Residue replacements in a nanobody against a DUF6455 protein

The target was a DUF6455 domain-containing protein from Rhodobacterales.

Target sequence: MDGSPDRLGDLSRHFWLARSVARVMGLNLSECIARGKLTEDQYARMITRCRAGGCAVMCEAWLATQTSRCDKAPSHCAIAEDLNRLAK

Starting nanobody, numbered sequentially: EVQLVESGGGLVQPGGSLRLSCTASGMVSSSSIMGWYRQAPGNQRELAATIMPKGVAIYADSVKGRFTISRDKNTVYLQMNSLKPEDTAVYYCHLDNPLSPGDYTEYWGQGTQVTVSS

Folding the sequences together gives this model.
């Protein structure tokens, strides 16, 4: 059903977006799991939240303007709290 | 350096099954994430399934319920059931291999063709 708040964004797009925002912040999400900062279930839920966030276009535009490492996730990001916690 | 060796692709009729395997050789992190991407002609490469070291898996909506990803150490498997013509693609093994802090190294296999056609 189109337009439903329960419809999730495309997995491949959001998997890429989450990893890309993390990379701009100097984070590798796989390394975060390895170091115990993030559980595998938390990672899967982060991806789902990213897909539900409705911010893909803003996120892509934000990524296109980044030229250096950022200390904090953009405010539009549905997983900003998770990413900011991991960056500390 | 890591090498990914894929096998299991082929030609199958609609409704059929295939099992892909991929073994990573070399220095592979126990925390690595492995998965399968696919690329159909004229399309971008898309994530089909990925699996984390402790077994948590994520599936694309288009394959959920039909594909099962599994992993034994450095070997990842994709059991593909109820195959459809739209599953026709080159399937690529993927490894995200964080060996040291800040390591963004990832590896791709050469791809294995899956063709679903009557």
């Amino acid at each position: 059903m189109d337009g439903s708040p329960d419809r999730l964004g495309d997995l491949s797009r959001h998997f890429w977006l989450a990893r890309s925002v993390a990379r701009v912040m100097g984070l590798n999400l796989s390394e975060c799991i390895a170091r115990g900062k993030l559980t595998e279930d938390q990672y899967a839920r982060m991806i789902t939240r990213c897909r539900a966030g409705g911010c893909a276009v803003m996120c892509e535009a934000w990524l296109a303007t980044q030229t250096s490492r950022c200390d904090k996730a953009p405010s539009h990001c549905a997983i900003a709290e998770d990413l900011n916690r991991l960056a500390k | 350096e890591v090498q990914l060796v894929e096998s299991g692709g082929g030609l199958v009729q609609p409704g059929g099954s295939l099992r892909l395997s991929c073994t990573a050789s070399g220095m592979v992190s126990s925390s690595s994430i492995m998965g399968w991407y696919r690329q159909a002609p004229g399309n971008q490469r898309e994530l089909a399934a990925t699996i984390m070291p402790k077994g948590v898996a994520i599936y694309a909506d288009s394959v959920k319920g039909r594909f099962t990803i599994s992993r034994d150490k450095n070997t990842v498997y994709l059991q593909m059931n109820s195959l459809k013509p739209e599953d026709t693609a080159v399937y690529y093994c993927h490894l995200d291999n964080p060996l040291s802090p800040g390591d963004y190294t990832e590896y791709w296999g050469q791809g294995t063709q899956v063709t679903v056609s009557s």

All structures and effects on binding described here were computed, and none was measured.

The first variant put asparagine in place of Pro53 in the nanobody's CDR2, and predicted binding was essentially unchanged. Proline had only grazed target Glu40, whereas Asn53 made a backbone hydrogen bond to it. Binder Ser31 and Ile33 also gained contacts with target Ile33 and Tyr43, respectively. These additions brought no clear advantage, and the starting design remained the parent sequence.

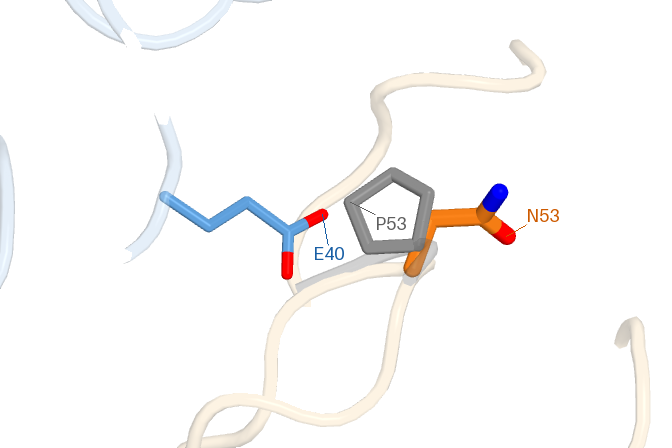
Asparagine in place of Pro53 beside target Glu40, with the old side chain gray, the new one orange and target residues blue. Each close-up shows one of several predicted models, with close polar atoms joined by dashes; the description keeps to bonds found in a majority of the models.

Histidine in place of Met52 with tyrosine in place of Lys54, both in CDR2, ranked far worse. Met52 had rested against target Glu40 and Tyr43, while Lys54 lay against Glu40 and made a backbone hydrogen bond to it. The variant could not be placed reliably on the target. Rigid rings may fit this helical surface less well than flexible chains, although either replacement could have been responsible.

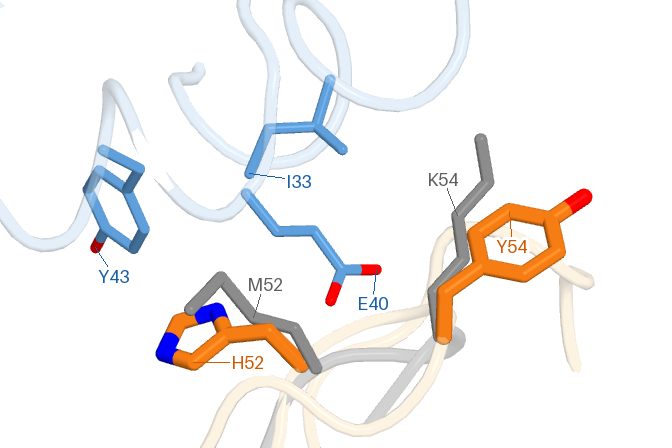
Histidine in place of Met52 and tyrosine in place of Lys54, overlaid on the parent's pose with target Ile33, Glu40 and Tyr43.

Phenylalanine in place of Ile33 in CDR1, together with aspartate in place of Gly55 in CDR2, greatly reduced predicted binding. In the parent sequence, binder Ile33 touched target Ser30 and the Gly55 backbone bonded to target Glu40. No dependable complex emerged for the variant. The larger ring might have crowded the target, or the aspartate might have been repelled by Glu40.

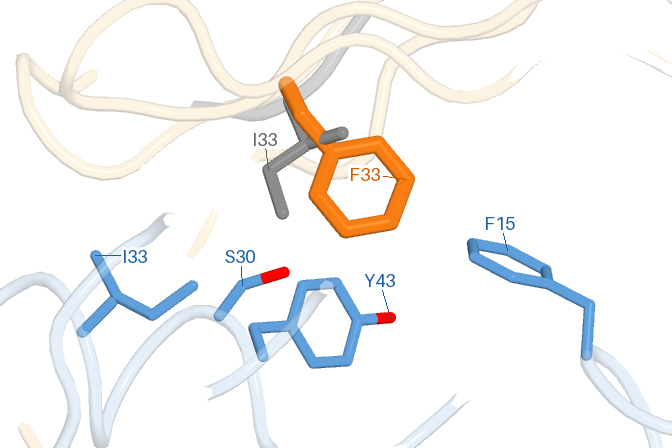
Phenylalanine in place of binder Ile33, overlaid on the parent's pose with target Phe15, Ser30, Ile33 and Tyr43.

In CDR3, aspartate in place of Ser100 and isoleucine in place of Pro101 left the ranking about the same. Ser100 had brushed target Glu31 and Pro101 had leaned on target Arg35, but neither new residue kept a steady contact. The backbone bonds from binder Gly55 to target Glu40 and from binder Asp103 to target Asn28 disappeared, as did the contact of binder Tyr104 with target Arg23. A new salt bridge from binder Asp96 to target Arg19 may have compensated. The pair was not kept.

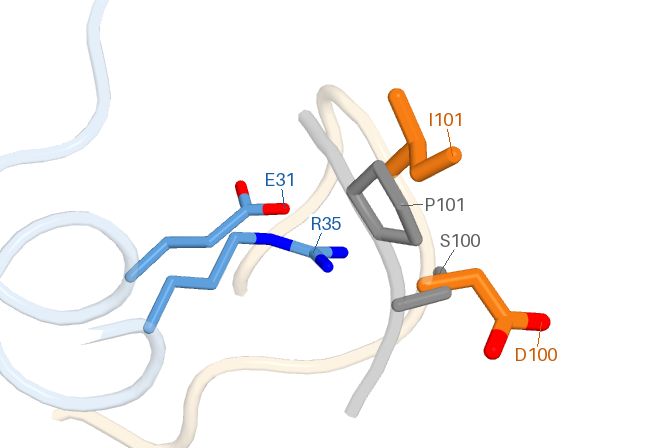
Aspartate in place of Ser100 and isoleucine in place of Pro101, with target Glu31 and Arg35.

Arginine in place of Gly55 with valine in place of Pro101 was computed to be roughly neutral. Arg55 gave up glycine's backbone bond and only skimmed target Glu40, while Val101 lay against target Glu31 as well as Arg35. Binder Asp103 lost its bond to target Asn28. Position 55 could evidently accept a large side chain in this pairing, but the parent sequence stayed as it was.

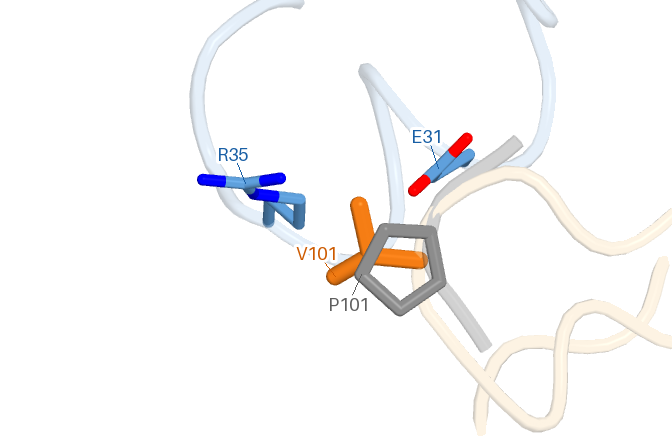
Valine in place of Pro101, with target Glu31 and Arg35.

A variant with aspartate in place of Gly55 and leucine in place of Tyr104 in CDR3 was a far poorer predicted binder. Tyr104 had lain against target Arg23, Leu27 and Asn28 and hydrogen-bonded to the target backbone at Gly26 and Leu27. Leucine has neither the flat ring nor the hydroxyl for that role. However, Asp55 had now appeared in two variants without a reliable binding pose, so repulsion from target Glu40 was also a plausible cause.

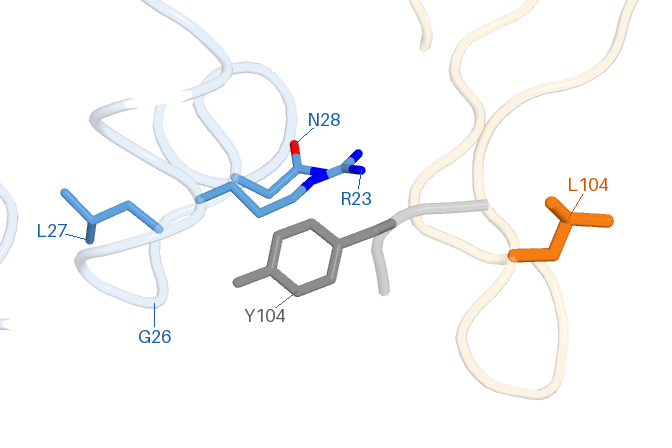
Leucine in place of Tyr104, overlaid on the parent's pose with target Arg23, Gly26, Leu27 and Asn28.

With isoleucine in place of both Lys54 and Val56 in CDR2, predicted binding fell steeply. Both original residues had touched target Glu40 and bonded to it through the backbone, and the variant's placement was uncertain. Losing a positive charge near Glu40, or forcing a branched side chain into the turn at position 54, could explain this, but the replacements were not separated.

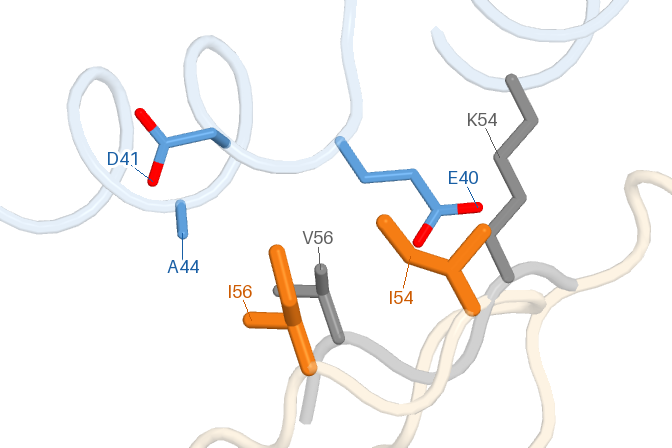
Isoleucine in place of Lys54 and Val56, with target Glu40, Asp41 and Ala44.

Glycine in place of Ser31 in CDR1 with leucine in place of Asp103 in CDR3 greatly improved predicted binding. Both positions actually made less contact. Ser31 had sat against target Ala34, whereas Gly31 only grazed Ala34 and Ser30, and Leu103 brushed target Asn28 without the former backbone bond. Elsewhere, binder Ile33 gained packing against target Tyr43, and binder Met52 against target Ile33. The loops may have settled into a better hydrophobic fit, though neither replacement could be credited alone. This variant became the parent sequence.

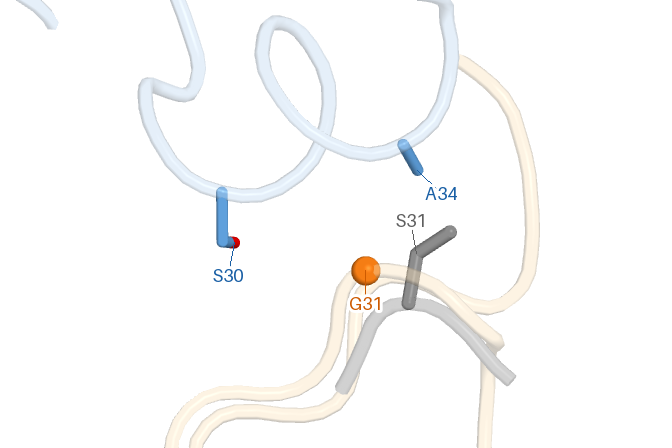
Glycine in place of Ser31, with target Ser30 and Ala34.

Serine in place of Gly31, combined with threonine in place of Val56, ranked worse than the new parent. Ser31 regained its contact with target Ala34, and Thr56 added a hydrogen bond to target Glu40. However, the newly gained packing of binder Ile33 and Met52 vanished, along with the Gly55 backbone bond. That pattern suggested glycine at position 31 had allowed the closer fit, without proving it.

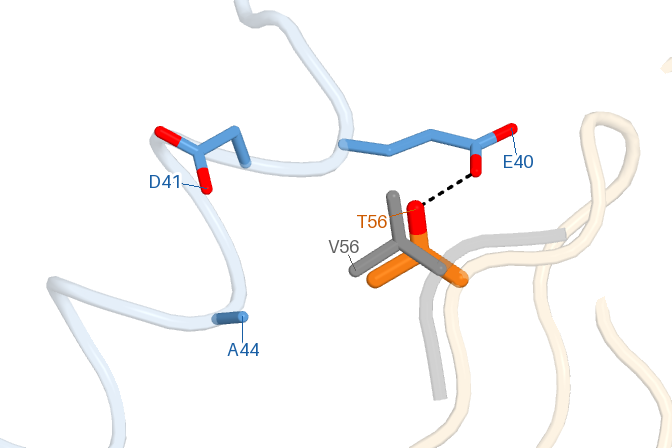
Threonine in place of Val56, with target Glu40, Asp41 and Ala44.

Aspartate in place of Thr50 and phenylalanine in place of Tyr59, both in CDR2, were computed to be strongly unfavorable together. Thr50 had rested on target Phe15, while Tyr59 had only slight contact with target Leu11. The variant gave no trustworthy pose, but a charge next to the nonpolar Phe15 ring seemed the likelier problem.

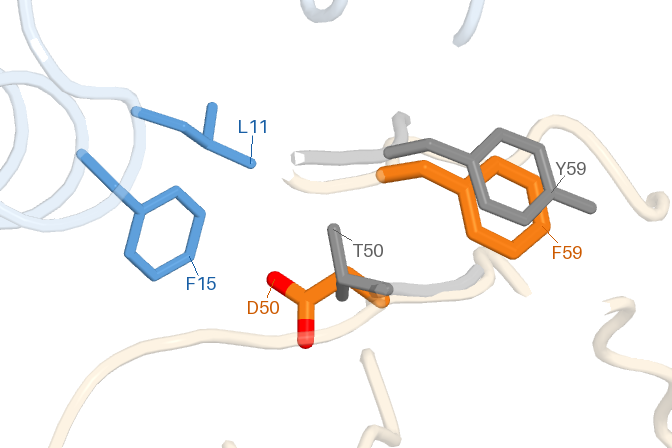
Aspartate in place of Thr50 and phenylalanine in place of Tyr59, with target Leu11 and Phe15.

Histidine in place of Glu106 in CDR3 ranked far worse. Glutamate had formed a salt bridge with target Arg19, whereas histidine lay against target Trp16. Binder Tyr37 and His94 also reached Trp16, and binder Ile58 reached target Tyr43, but binder Ile33 lost Tyr43 and Met52 lost target Ile33. The new contacts apparently could not make up for the missing charge pair and the disturbed packing.

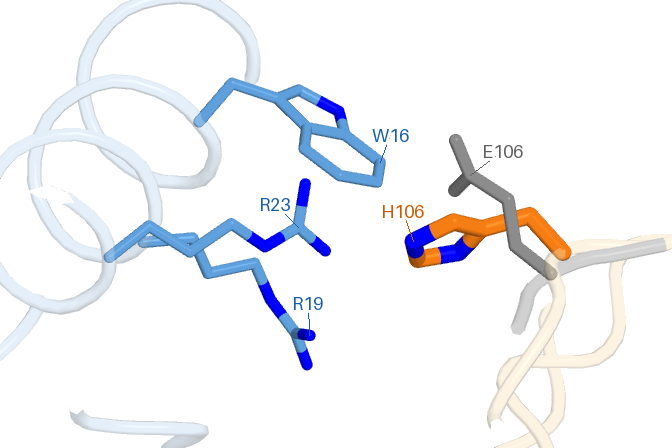
Histidine in place of Glu106, with target Trp16, Arg19 and Arg23.

Histidine in place of Ile58 in CDR2 sharply reduced predicted binding. Isoleucine had nestled against target Leu11, Ala44 and Ile47, a hydrophobic patch of helical residues, and the variant had no convincing pose. A polar imidazole probably paid a price for shedding water there without finding hydrogen-bond partners.

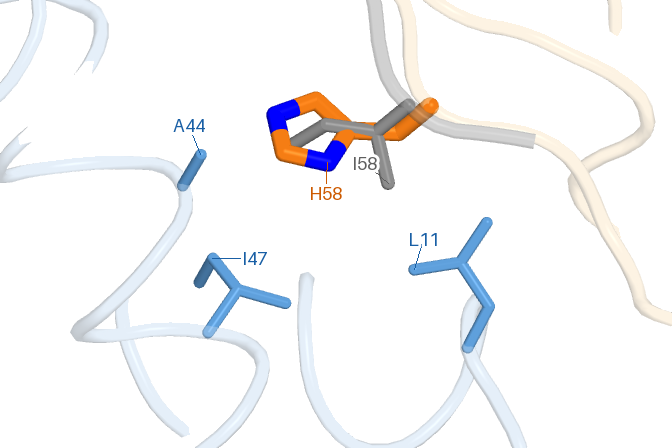
Histidine in place of Ile58, with target Leu11, Ala44 and Ile47.

Leucine in place of Val56 with glycine in place of Tyr104 gave a much poorer predicted binder. Leu56 kept its hold on target Glu40 and extended to Asp41 and Ala44, while Gly104 lost tyrosine's contacts with target Arg23 and Asn28. Binder Asp96 gained packing on target Ser30 and binder Thr105 bonded to Asn28, but the Gly55 bond and the contact of Met52 with target Ile33 were lost. Removing the ring was the likelier cause, although Tyr104 was never replaced alone.

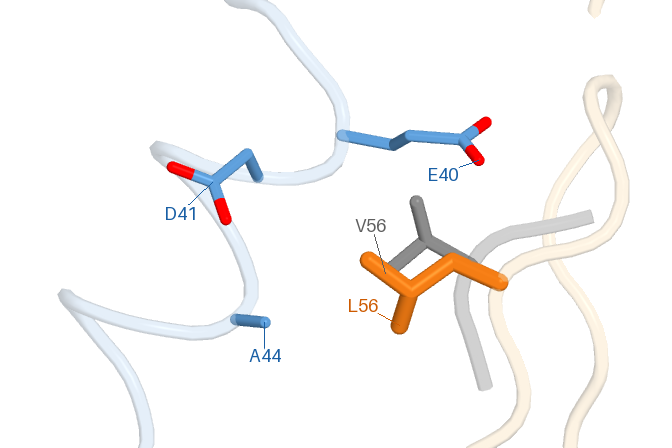
Leucine in place of Val56, with target Glu40, Asp41 and Ala44.

Leucine in place of Ile58 improved predicted binding. It retained the contacts with target Leu11, Ala44 and Ile47 and added Phe15, although binder Met52 lost touch with target Ile33. Leucine branches one carbon farther from the backbone than isoleucine, which probably let the same nonpolar bulk fill the patch better. The replacement joined the parent sequence.

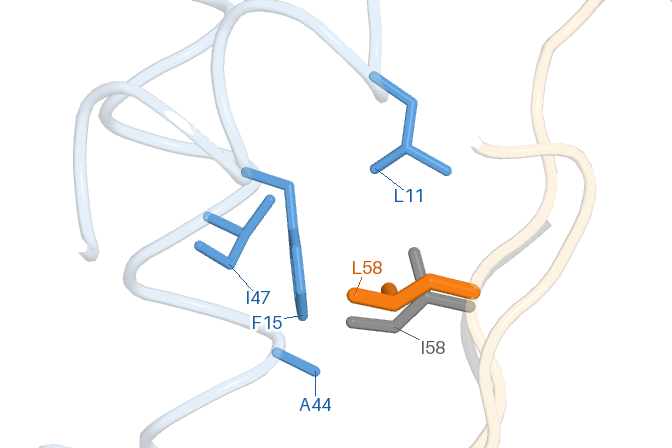
Leucine in place of Ile58, with target Leu11, Phe15, Ala44 and Ile47.

Isoleucine in place of Val56 with lysine in place of Tyr59 left predicted binding about level and was not adopted. Ile56 held target Glu40 just as valine had. Tyr59 had brushed target Leu11 and Arg51, and Lys59 brushed only Leu11. Tolerance of Ile56 here pointed toward position 54 as the trouble in the earlier double-isoleucine variant, though the backgrounds differed.

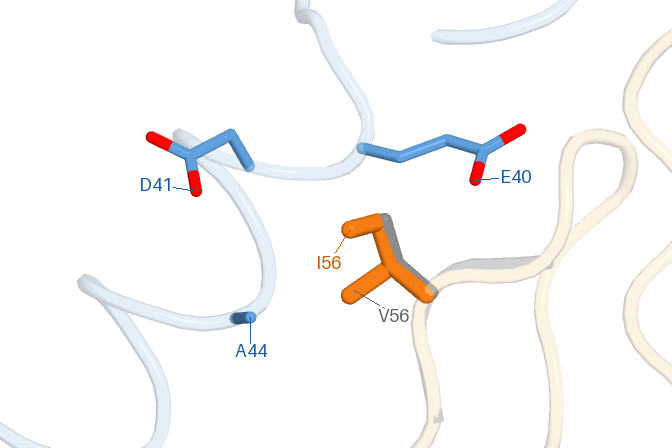
Isoleucine in place of Val56, with target Glu40, Asp41 and Ala44.

Threonine in place of Val56 with arginine in place of Ser100 ranked better, and both were carried forward. Threonine, similar in shape to valine, kept the packing and backbone bond to target Glu40 and added a hydrogen bond through its hydroxyl. Arg100 made no lasting contact, where serine had grazed target Glu31. The extra bond may have helped, but it had also formed in the poorer variant with Ser31. Its value may depend on Gly31, or Arg100 may have contributed in a way the contacts did not show.

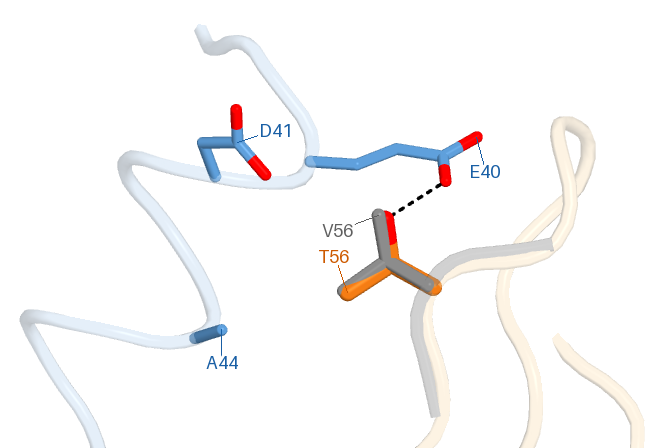
Threonine in place of Val56, with target Glu40, Asp41 and Ala44.

Aspartate in place of Thr50, this time alone, was computed to be strongly unfavorable. Threonine's packing against target Phe15 dwindled to a marginal contact, and binder Met52 lost target Ala44. This replacement was thus enough for a large predicted loss, probably because a carboxylate is costly to bury beside a phenyl ring.

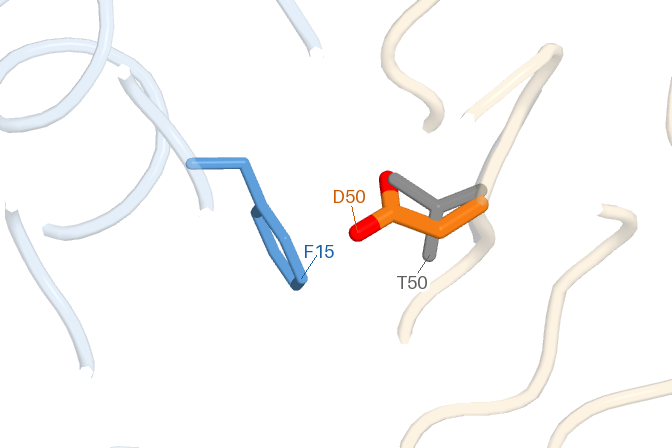
Aspartate in place of Thr50, with target Phe15.

The best design overall carried glycine in place of Ser31, threonine in place of Val56, leucine in place of Ile58, arginine in place of Ser100 and leucine in place of Asp103. It ranked far better than the starting nanobody, and its interface was predicted with confidence.

Final sequence: EVQLVESGGGLVQPGGSLRLSCTASGMVSSGSIMGWYRQAPGNQRELAATIMPKGTALYADSVKGRFTISRDKNTVYLQMNSLKPEDTAVYYCHLDNPLRPGLYTEYWGQGTQVTVSS

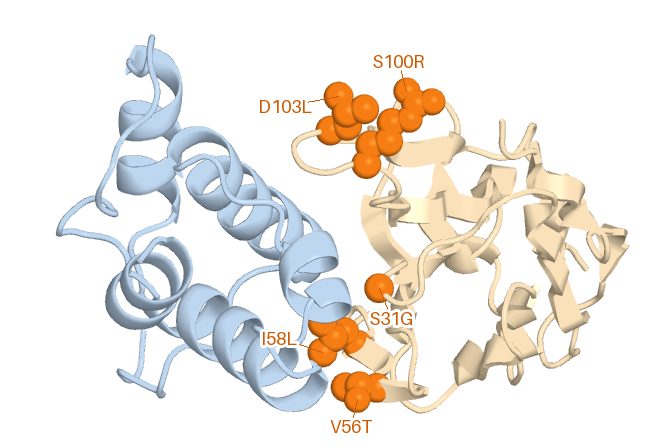
The final complex, with the target pale blue, the binder pale orange and side chains that differ from the start as orange spheres.

Taken together, the predictions favored a binder that covered the target's hydrophobic patch at Leu11, Phe15, Ala44 and Ile47. Leucine was the best residue tried at binder position 58, accompanied by uncharged Thr50 and framework Leu47. Nonpolar binder Ile33 and Met52 covered target Tyr43, with glycine at position 31 possibly easing the fit. The binder backbone at positions 54 to 56 gripped target Glu40, and threonine at 56 added a hydroxyl to that grip.

In CDR3, the favored design had acidic Asp96 and Glu106 paired with target Arg19, and aromatic Tyr104 against target Arg23 and Asn28. Framework Asp61 formed a further salt bridge with target Arg51. Binder positions 59, 100 and 101 appeared more forgiving. The predictions argued most clearly against aspartate at 50 and histidine at 58 or 106. On the weaker evidence of paired replacements, they also discouraged aspartate at 55, rings at 33 or 52, and giving up Lys54 or Tyr104.